# An antibody Fv against a putative pterin-4-alpha-carbinolamine dehydratase

The binder covers a largely helical surface of this putative pterin-4-alpha-carbinolamine dehydratase, where exposed hydrophobic side chains are flanked by charged ones and a neighbouring strand.

Target: MIHKLTSEERSTQIGQLNGWQAARGRDAIQRQYQFADFNEAFGFMTRVAIKAQEMDHHPEWFNVYNKVEITLSTHEADGVTERDIKLARFIDEVAKSIQGA

Starting Fv: VH: DVQLQESGPSLVKPSQTLSLTCSVTGDSIKRGLWSWIRKFPGNRLEYMGFVFYQGMTFYNPSLKSRISITRDTSKNQYYLDLNSVTTEDTATYYCANIVYGYWGQGTLVTVSA VL: DIVLTQSPATLSVTPGNSVSLSCRASQSISNALHWYQQKSHESPRLLIKYASELISGIPSRFSGSGSGTDFTLSINSVETEDFGMYFCQQFFLLPWTFGGGTKLEIK

In silico complex, binder last:
Amino acid sequence: MIHKLTSEERSTQIGQLNGWQAARGRDAIQRQYQFADFNEAFGFMTRVAIKAQEMDHHPEWFNVYNKVEITLSTHEADGVTERDIKLARFIDEVAKSIQGA
Amino acid sequence: DVQLQESGPSLVKPSQTLSLTCSVTGDSIKRGLWSWIRKFPGNRLEYMGFVFYQGMTFYNPSLKSRISITRDTSKNQYYLDLNSVTTEDTATYYCANIVYGYWGQGTLVTVSA
Amino acid sequence: DIVLTQSPATLSVTPGNSVSLSCRASQSISNALHWYQQKSHESPRLLIKYASELISGIPSRFSGSGSGTDFTLSINSVETEDFGMYFCQQFFLLPWTFGGGTKLEIK
């Protein structure tokens, strides 16, 4: 059974994520990324997609050129869960590996 | 419990379009990443491309816009079209999901006059 | 494109002995590497994901190591069912690419 974070738990986890923020008007977390070009942005998305499929936990996302906006929430819990936090940490790791190269 | 199965012709003439179908059971193709990969004579593997979220696609530039990957989520099938084939396109074609490591059986397609 | 160089091209081994297969990338790919086995008349089978994570159901005699540019697949105490082709595949940068393979055969 998937546990929805309380507002206090969510605020604590967001504070630890550096760069993720609460989405306006919904129980979700959101972050934007900007890469050098489309190839980097799309490669980022494919590595995230591989992890998302492995977890069976999929982001809502939007891409324009070198920018990717990612929103995480757990539909069956109607809000943010630990699964969203785990995926957010992985997404940050992928972005760092591409941008730090 | 995820299974992928290729279907389509085994013989195609040069300049024609090679069309293959991948039928997927045990998971929905609406999400995740669903690929076409081919193995040439001599054991060289080439990642041709894939379809993933919202129907977005990637195609290997080596295929020079000859490739199209599409899907029909109501049938849980995705497709490969490779235009203007030559004898160099003779290969065993696989549909695959690399996350789980599931591959179809592969289908040998020979391009010959 | 990222080139993956596998060595040796052919490796002959007596069952019971251990072997190591090499995959080298033309640039750092972090741990974004999979290992596959392909036996005659079969489809490739995923053995190792993310360079070192053993896939459920794969015998523990298989292991993977490495990061960056140098990767190794190890098979302890090779069994007769292990003979076949082994491929590495990177998923760090598109287009994704495969190594040329190593054939493991009976000595």

Binder residues carry HC (heavy chain) or LC (light chain), and unprefixed residues are the target's. Numbering is sequential along each chain. All structures and binding changes here are computed, and none is measured.

Initially, HC CDR2 covers Phe42 and Trp61, both CDR3 loops meet Ile50, and LC Lys49 forms a salt bridge with Glu54. Each mutant is built on and compared with the reference, the best design so far.

## The helix from Phe42 to Ile50

Once HC F50G, HC V99I, LC Y50R and LC F92L are introduced, the predicted interaction weakens. No reliable pose emerges. The mutations remove rings from beside Phe42, Arg47 and Ile50 and enlarge a side chain facing Gln53, so no single cause stands out.

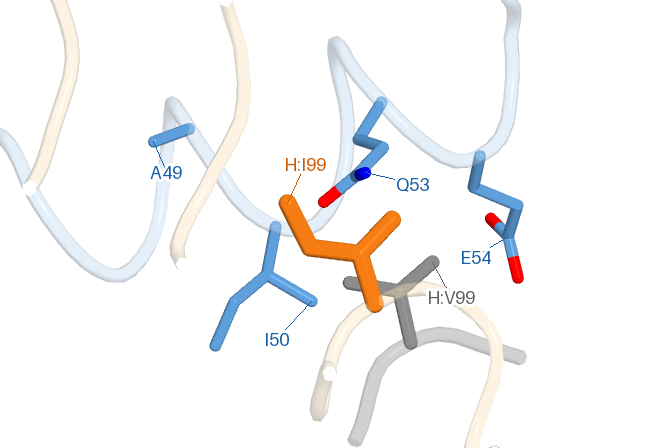
HC V99I on the reference pose near Ile50, Gln53 and Glu54, with the old side chain gray, the new one orange and target residues blue. Throughout, dashed lines are the polar contacts of just the one model drawn; a bond that most other predictions lack is treated as absent in the text.

HC F50L, LC N31D and LC F91Y, placed in the reference, shift predicted binding favorably. HC Leu50 only grazes Thr46, whereas the phenylalanine lay against it and Phe42. LC Tyr91 keeps the Ile50 contact, LC Asp31 has no steady partner, and HC Leu33 gains Ala49 and Ile50. These contacts do not clearly explain the gain, but this mutant becomes the reference.

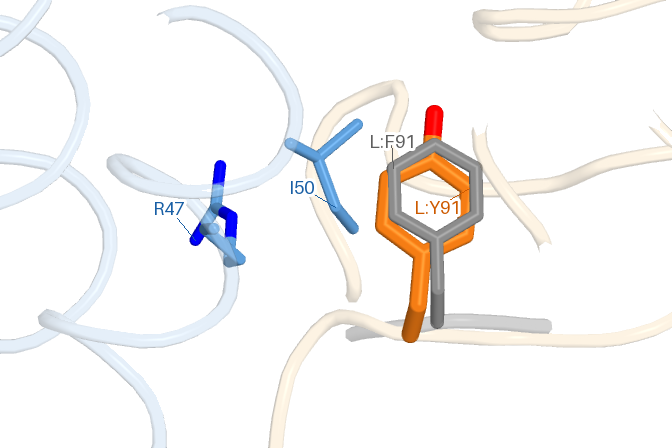
LC F91Y beside Arg47 and Ile50.

The predicted affinity of the HC L50F, HC M56Q, LC Y91F mutant is much lower. Its pose is uncertain. Two mutations restore starting residues, while the third puts an amide where methionine lay against Phe42, and their effects cannot be separated.

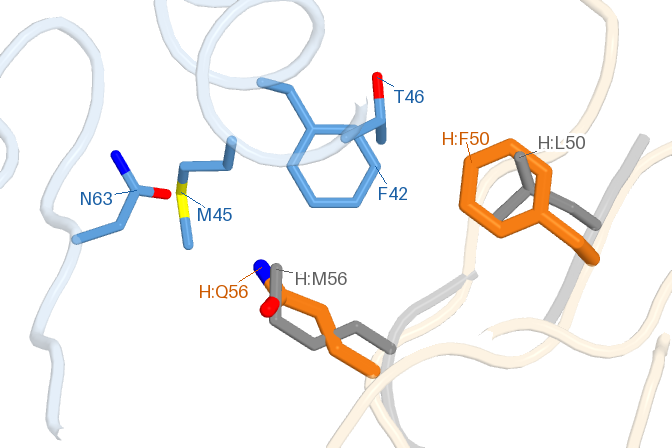
HC M56Q and HC L50F near Phe42, Met45, Thr46 and Asn63.

With HC L50Y, HC F52Y, HC Y53M and HC Y100L, the modelled interaction weakens sharply. The Fv finds no dependable placement. HC Phe52 had rested on Phe42, Met45, Ala49 and Trp61, a greasy patch that may accommodate an added hydroxyl poorly, though the other mutations could equally be responsible.

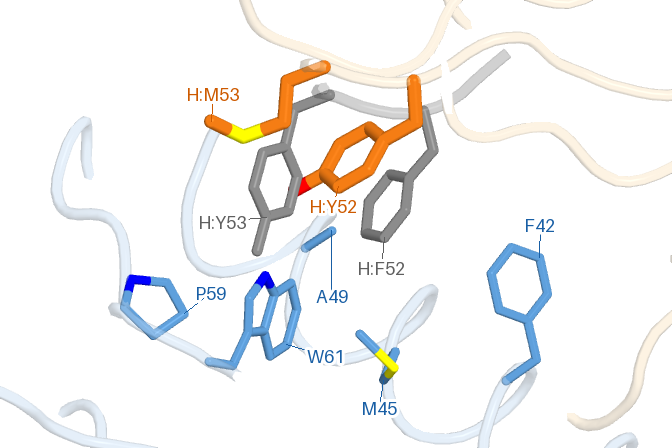
HC F52Y and HC Y53M on the reference pose, near Phe42, Met45 and Trp61.

LC W96F shifts predicted binding very favorably. The tryptophan lay against Ile50, whereas the phenylalanine sits on Phe42, Gly43 and Thr46. The pose moves, bringing HC Leu33 onto Phe42, HC Phe58 onto Phe38 and HC Ile98 onto Thr46. The smaller ring probably lets the Fv settle against the helix where Gly43 leaves room. This is the new reference.

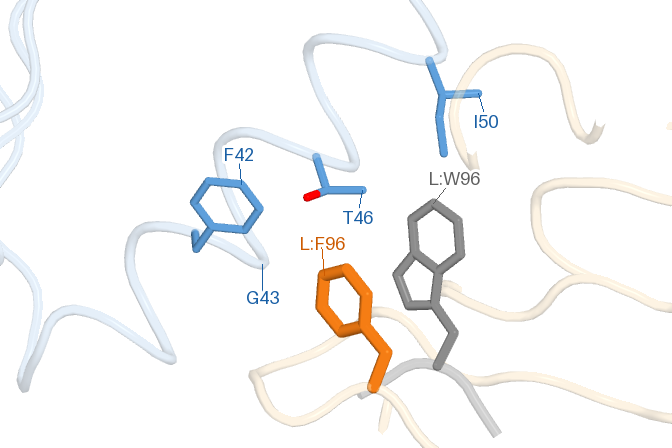
LC W96F with Phe42, Gly43, Thr46 and Ile50.

## Around Phe42, Arg47 and Asn63

For HC F52H, LC H34T and LC E53D together, computed affinity is far lower. There is no trustworthy pose to inspect. Histidine offers Phe42 a more polar partner, threonine shortens a side chain that brushed Ile50, and aspartate retains the negative charge that sat near Glu54.

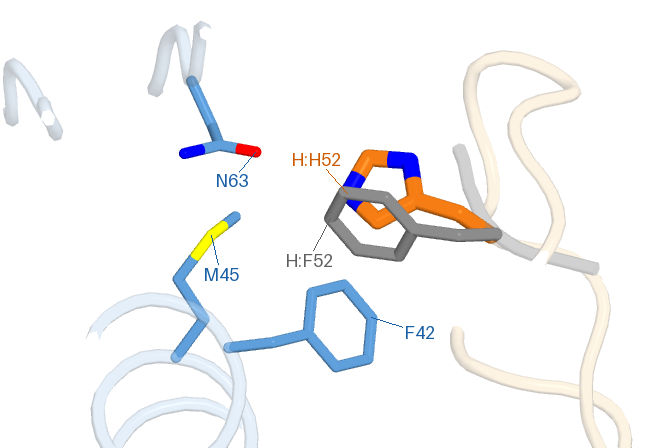
HC F52H near Phe42, Met45 and Asn63.

Once LC F92N is introduced, the predicted interaction weakens greatly. The phenylalanine lay against Arg47 and Ile98, while asparagine keeps only a hydrogen bond to Arg47. The backbone-to-backbone bond between LC Leu94 and Asn39 also goes. An exposed hydrogen bond, competing with water, is apparently poor compensation for a ring covering arginine and isoleucine.

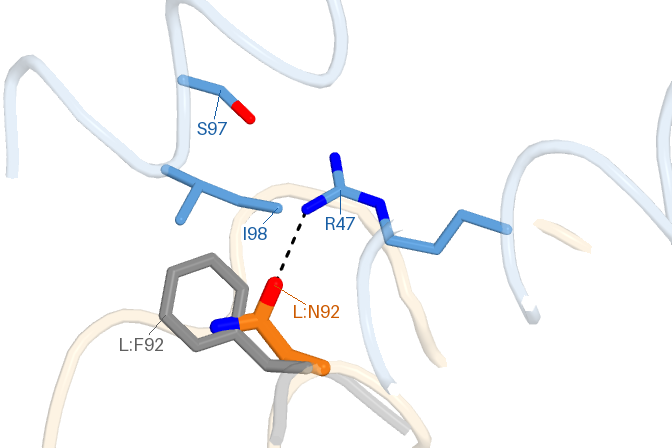
LC F92N with Arg47, Ser97 and Ile98.

HC F52M, LC Y91M and LC F92M move modelled binding in a strongly unfavorable direction. HC Met52 still reaches Phe42, but LC Met91 merely skims Gly43 and Thr46, where tyrosine covered Thr46, Arg47 and Ile50. LC Met92 keeps Ile98 and loses Arg47, and the pose shifts. Flexible chains seem unable collectively to replace these flat rings.

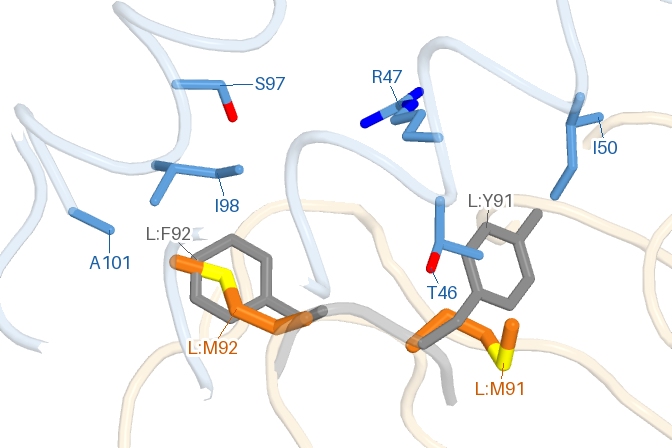
LC F92M and LC Y91M near Thr46, Arg47, Ile50 and Ile98.

The expected affinity of the HC M56Q mutant is much lower. The methionine has no steady contact in this reference, and glutamine only brushes Asn63, so the contacts leave the drop unexplained.

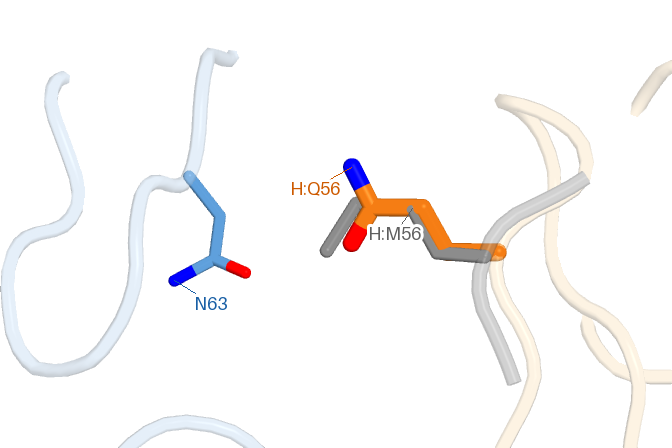
HC M56Q beside Asn63.

## LC CDR3 and the start of the helix

With LC L94M in place, the predicted interaction weakens. The backbone hydrogen bonds to Asn39 survive, as does packing on Asn39 and Phe42, but Phe38 is lost, and LC Phe96 leaves Phe42. Leucine's branched tip probably fills this corner better.

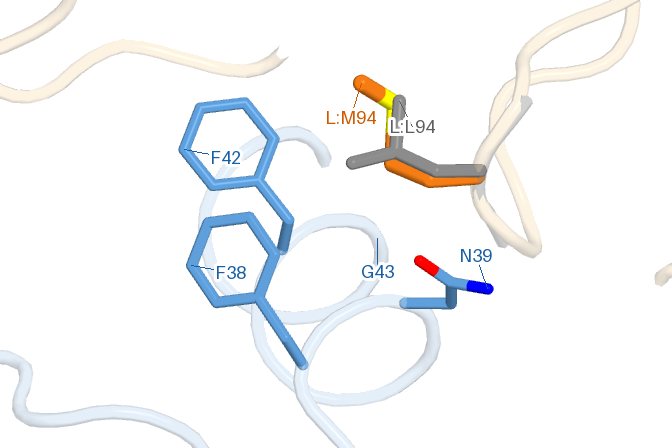
LC L94M with Phe38, Asn39 and Phe42.

HC F58Y, LC F92H and LC L94E shift computed binding very unfavorably. No convincing pose results. Each adds polarity at a packing contact, and a carboxylate between Phe38 and Phe42 would plausibly be costly to bury.

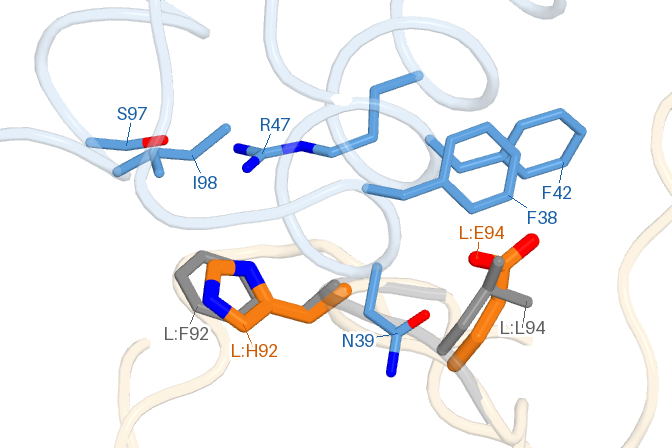
LC F92H and LC L94E on the reference pose, near Phe38, Phe42, Arg47 and Ile98.

The LC F96I mutant's predicted affinity is far lower. Isoleucine makes no lasting contact where phenylalanine covered Phe42, Gly43 and Thr46, and HC Leu33 and HC Ile98 lose the contacts gained with LC W96F. The site seems to want a ring with more reach than isoleucine and less bulk than tryptophan.

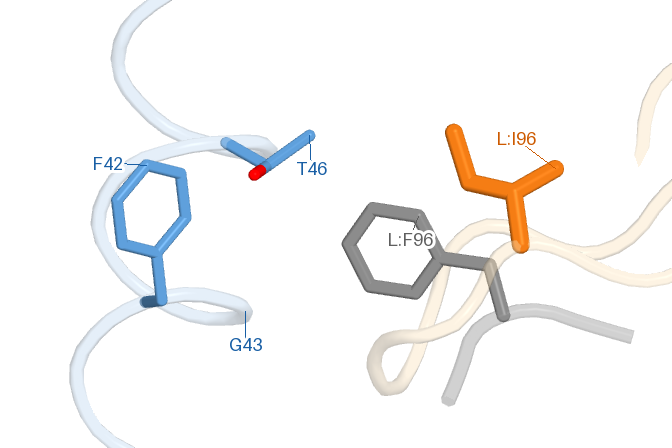
LC F96I near Phe42, Gly43 and Thr46.

Once HC F52G, LC S30G and LC L94I are introduced, the modelled interaction weakens drastically. The placement is unreliable. The glycines remove a ring from Phe42 and a hydroxyl that could bond Arg47, while isoleucine moves the branch point beside Phe38, and any of these could matter.

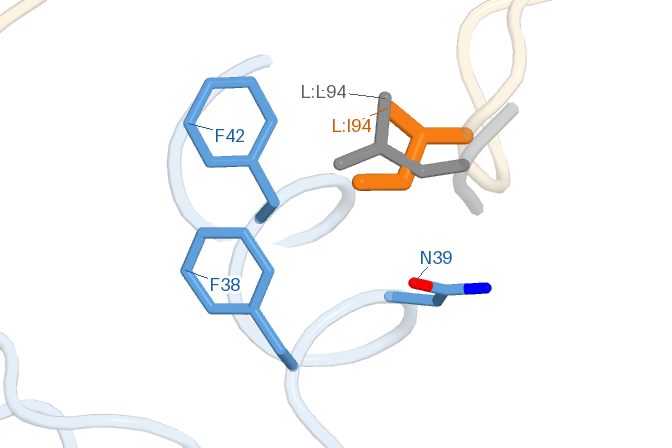
LC L94I near Phe38, Asn39 and Phe42.

HC L50I, LC Y91P and LC L93I shift predicted binding steeply for the worse. The Fv relocates, with LC Pro91 making backbone hydrogen bonds to Gln13 and Gln16 and LC Ile93 lying on Glu8 and Glu9. HC Ile50 lacks the leucine's Phe42 contact. Proline may both remove a central ring and distort the loop.

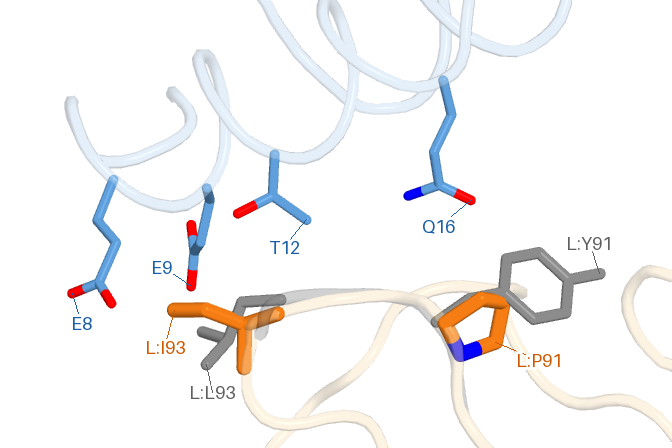
LC Y91P and LC L93I near Glu8, Glu9 and Gln16, with the old binder laid onto the new pose.

## The HC loops along the helix

Computed affinity for the HC I98Y, HC V99L, LC L94Y mutant is much lower. HC Tyr98 loses Thr46, HC Leu99 keeps Ile50 and Gln53 but loses Ala49, and LC Tyr94 retains only a backbone hydrogen bond to Asn39. The pose shifts, suggesting that the added bulk does not fit.

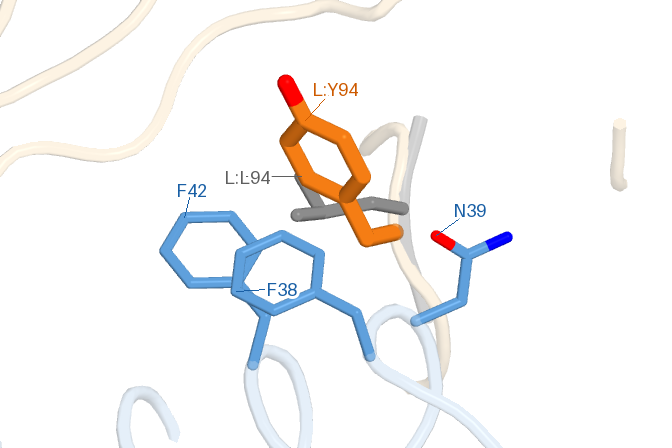
LC L94Y near Phe38, Asn39 and Phe42.

With HC L50F, HC M56Q, HC T57I and HC V99I, the predicted interaction strengthens. HC Phe50 adds Phe38 to its Phe42 contact, and HC Ile99 adds Thr46 to the valine's partners. HC Gln56 now lies on Phe38 and Phe42 and hydrogen-bonds to Asn63, while HC Ile57 grazes Phe38. HC Tyr53 and HC Gln54 gain hydrogen bonds to Trp61, although LC Phe96 leaves Phe42. Since HC M56Q alone did badly, its effect probably depends on its neighbours, and no single mutation can take the credit. The set is kept.

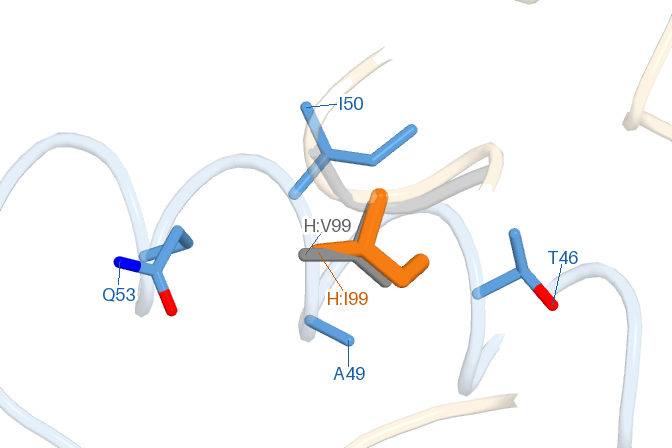
HC V99I with Thr46, Ala49, Ile50 and Gln53.

## What this surface asks of a binder

This last mutant is the best overall, with a confidently modelled interface and predicted binding far better than the start's. It carries HC M56Q, T57I and V99I and LC N31D, F91Y and W96F, with HC Phe50 restored.

Final Fv: VH: DVQLQESGPSLVKPSQTLSLTCSVTGDSIKRGLWSWIRKFPGNRLEYMGFVFYQGQIFYNPSLKSRISITRDTSKNQYYLDLNSVTTEDTATYYCANIIYGYWGQGTLVTVSA VL: DIVLTQSPATLSVTPGNSVSLSCRASQSISDALHWYQQKSHESPRLLIKYASELISGIPSRFSGSGSGTDFTLSINSVETEDFGMYFCQQYFLLPFTFGGGTKLEIK

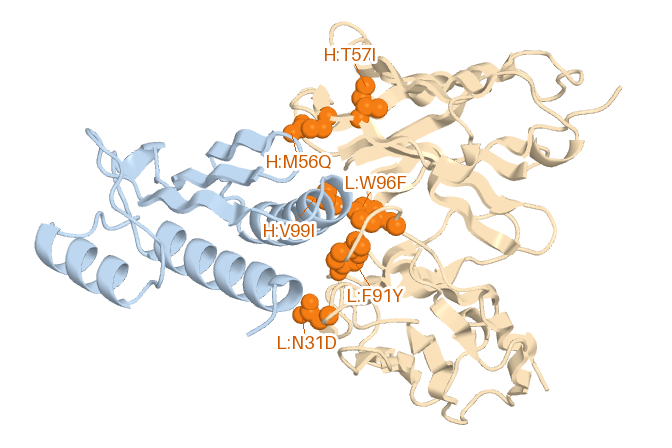
The final complex, with the target pale blue, the binder pale orange and side chains that differ from the start as orange spheres.

The predictions favor hydrophobic cover along the helix. Single mutations give the clearest evidence, supporting phenylalanine at LC 96 over Gly43 and Thr46, phenylalanine at LC 92 against Arg47 and Ile98, and leucine at LC 94 beside Phe38 and Phe42, with its backbone bonded to Asn39.

Combined mutations suggest phenylalanines at HC 50 and 52 around Phe42, and LC Tyr91 and HC Ile99 over Thr46 and Ile50. Polar contacts line the rim: LC Asp31 pairs with Arg47, LC Lys49 with Glu54, and HC CDR2 hydrogen-bonds to Trp61 and Asn63.

The predictions disfavor trading the rings at HC 52 and LC 91, 92 and 96 for polar or non-aromatic side chains, replacing LC Leu94, and introducing HC Gln56 on its own.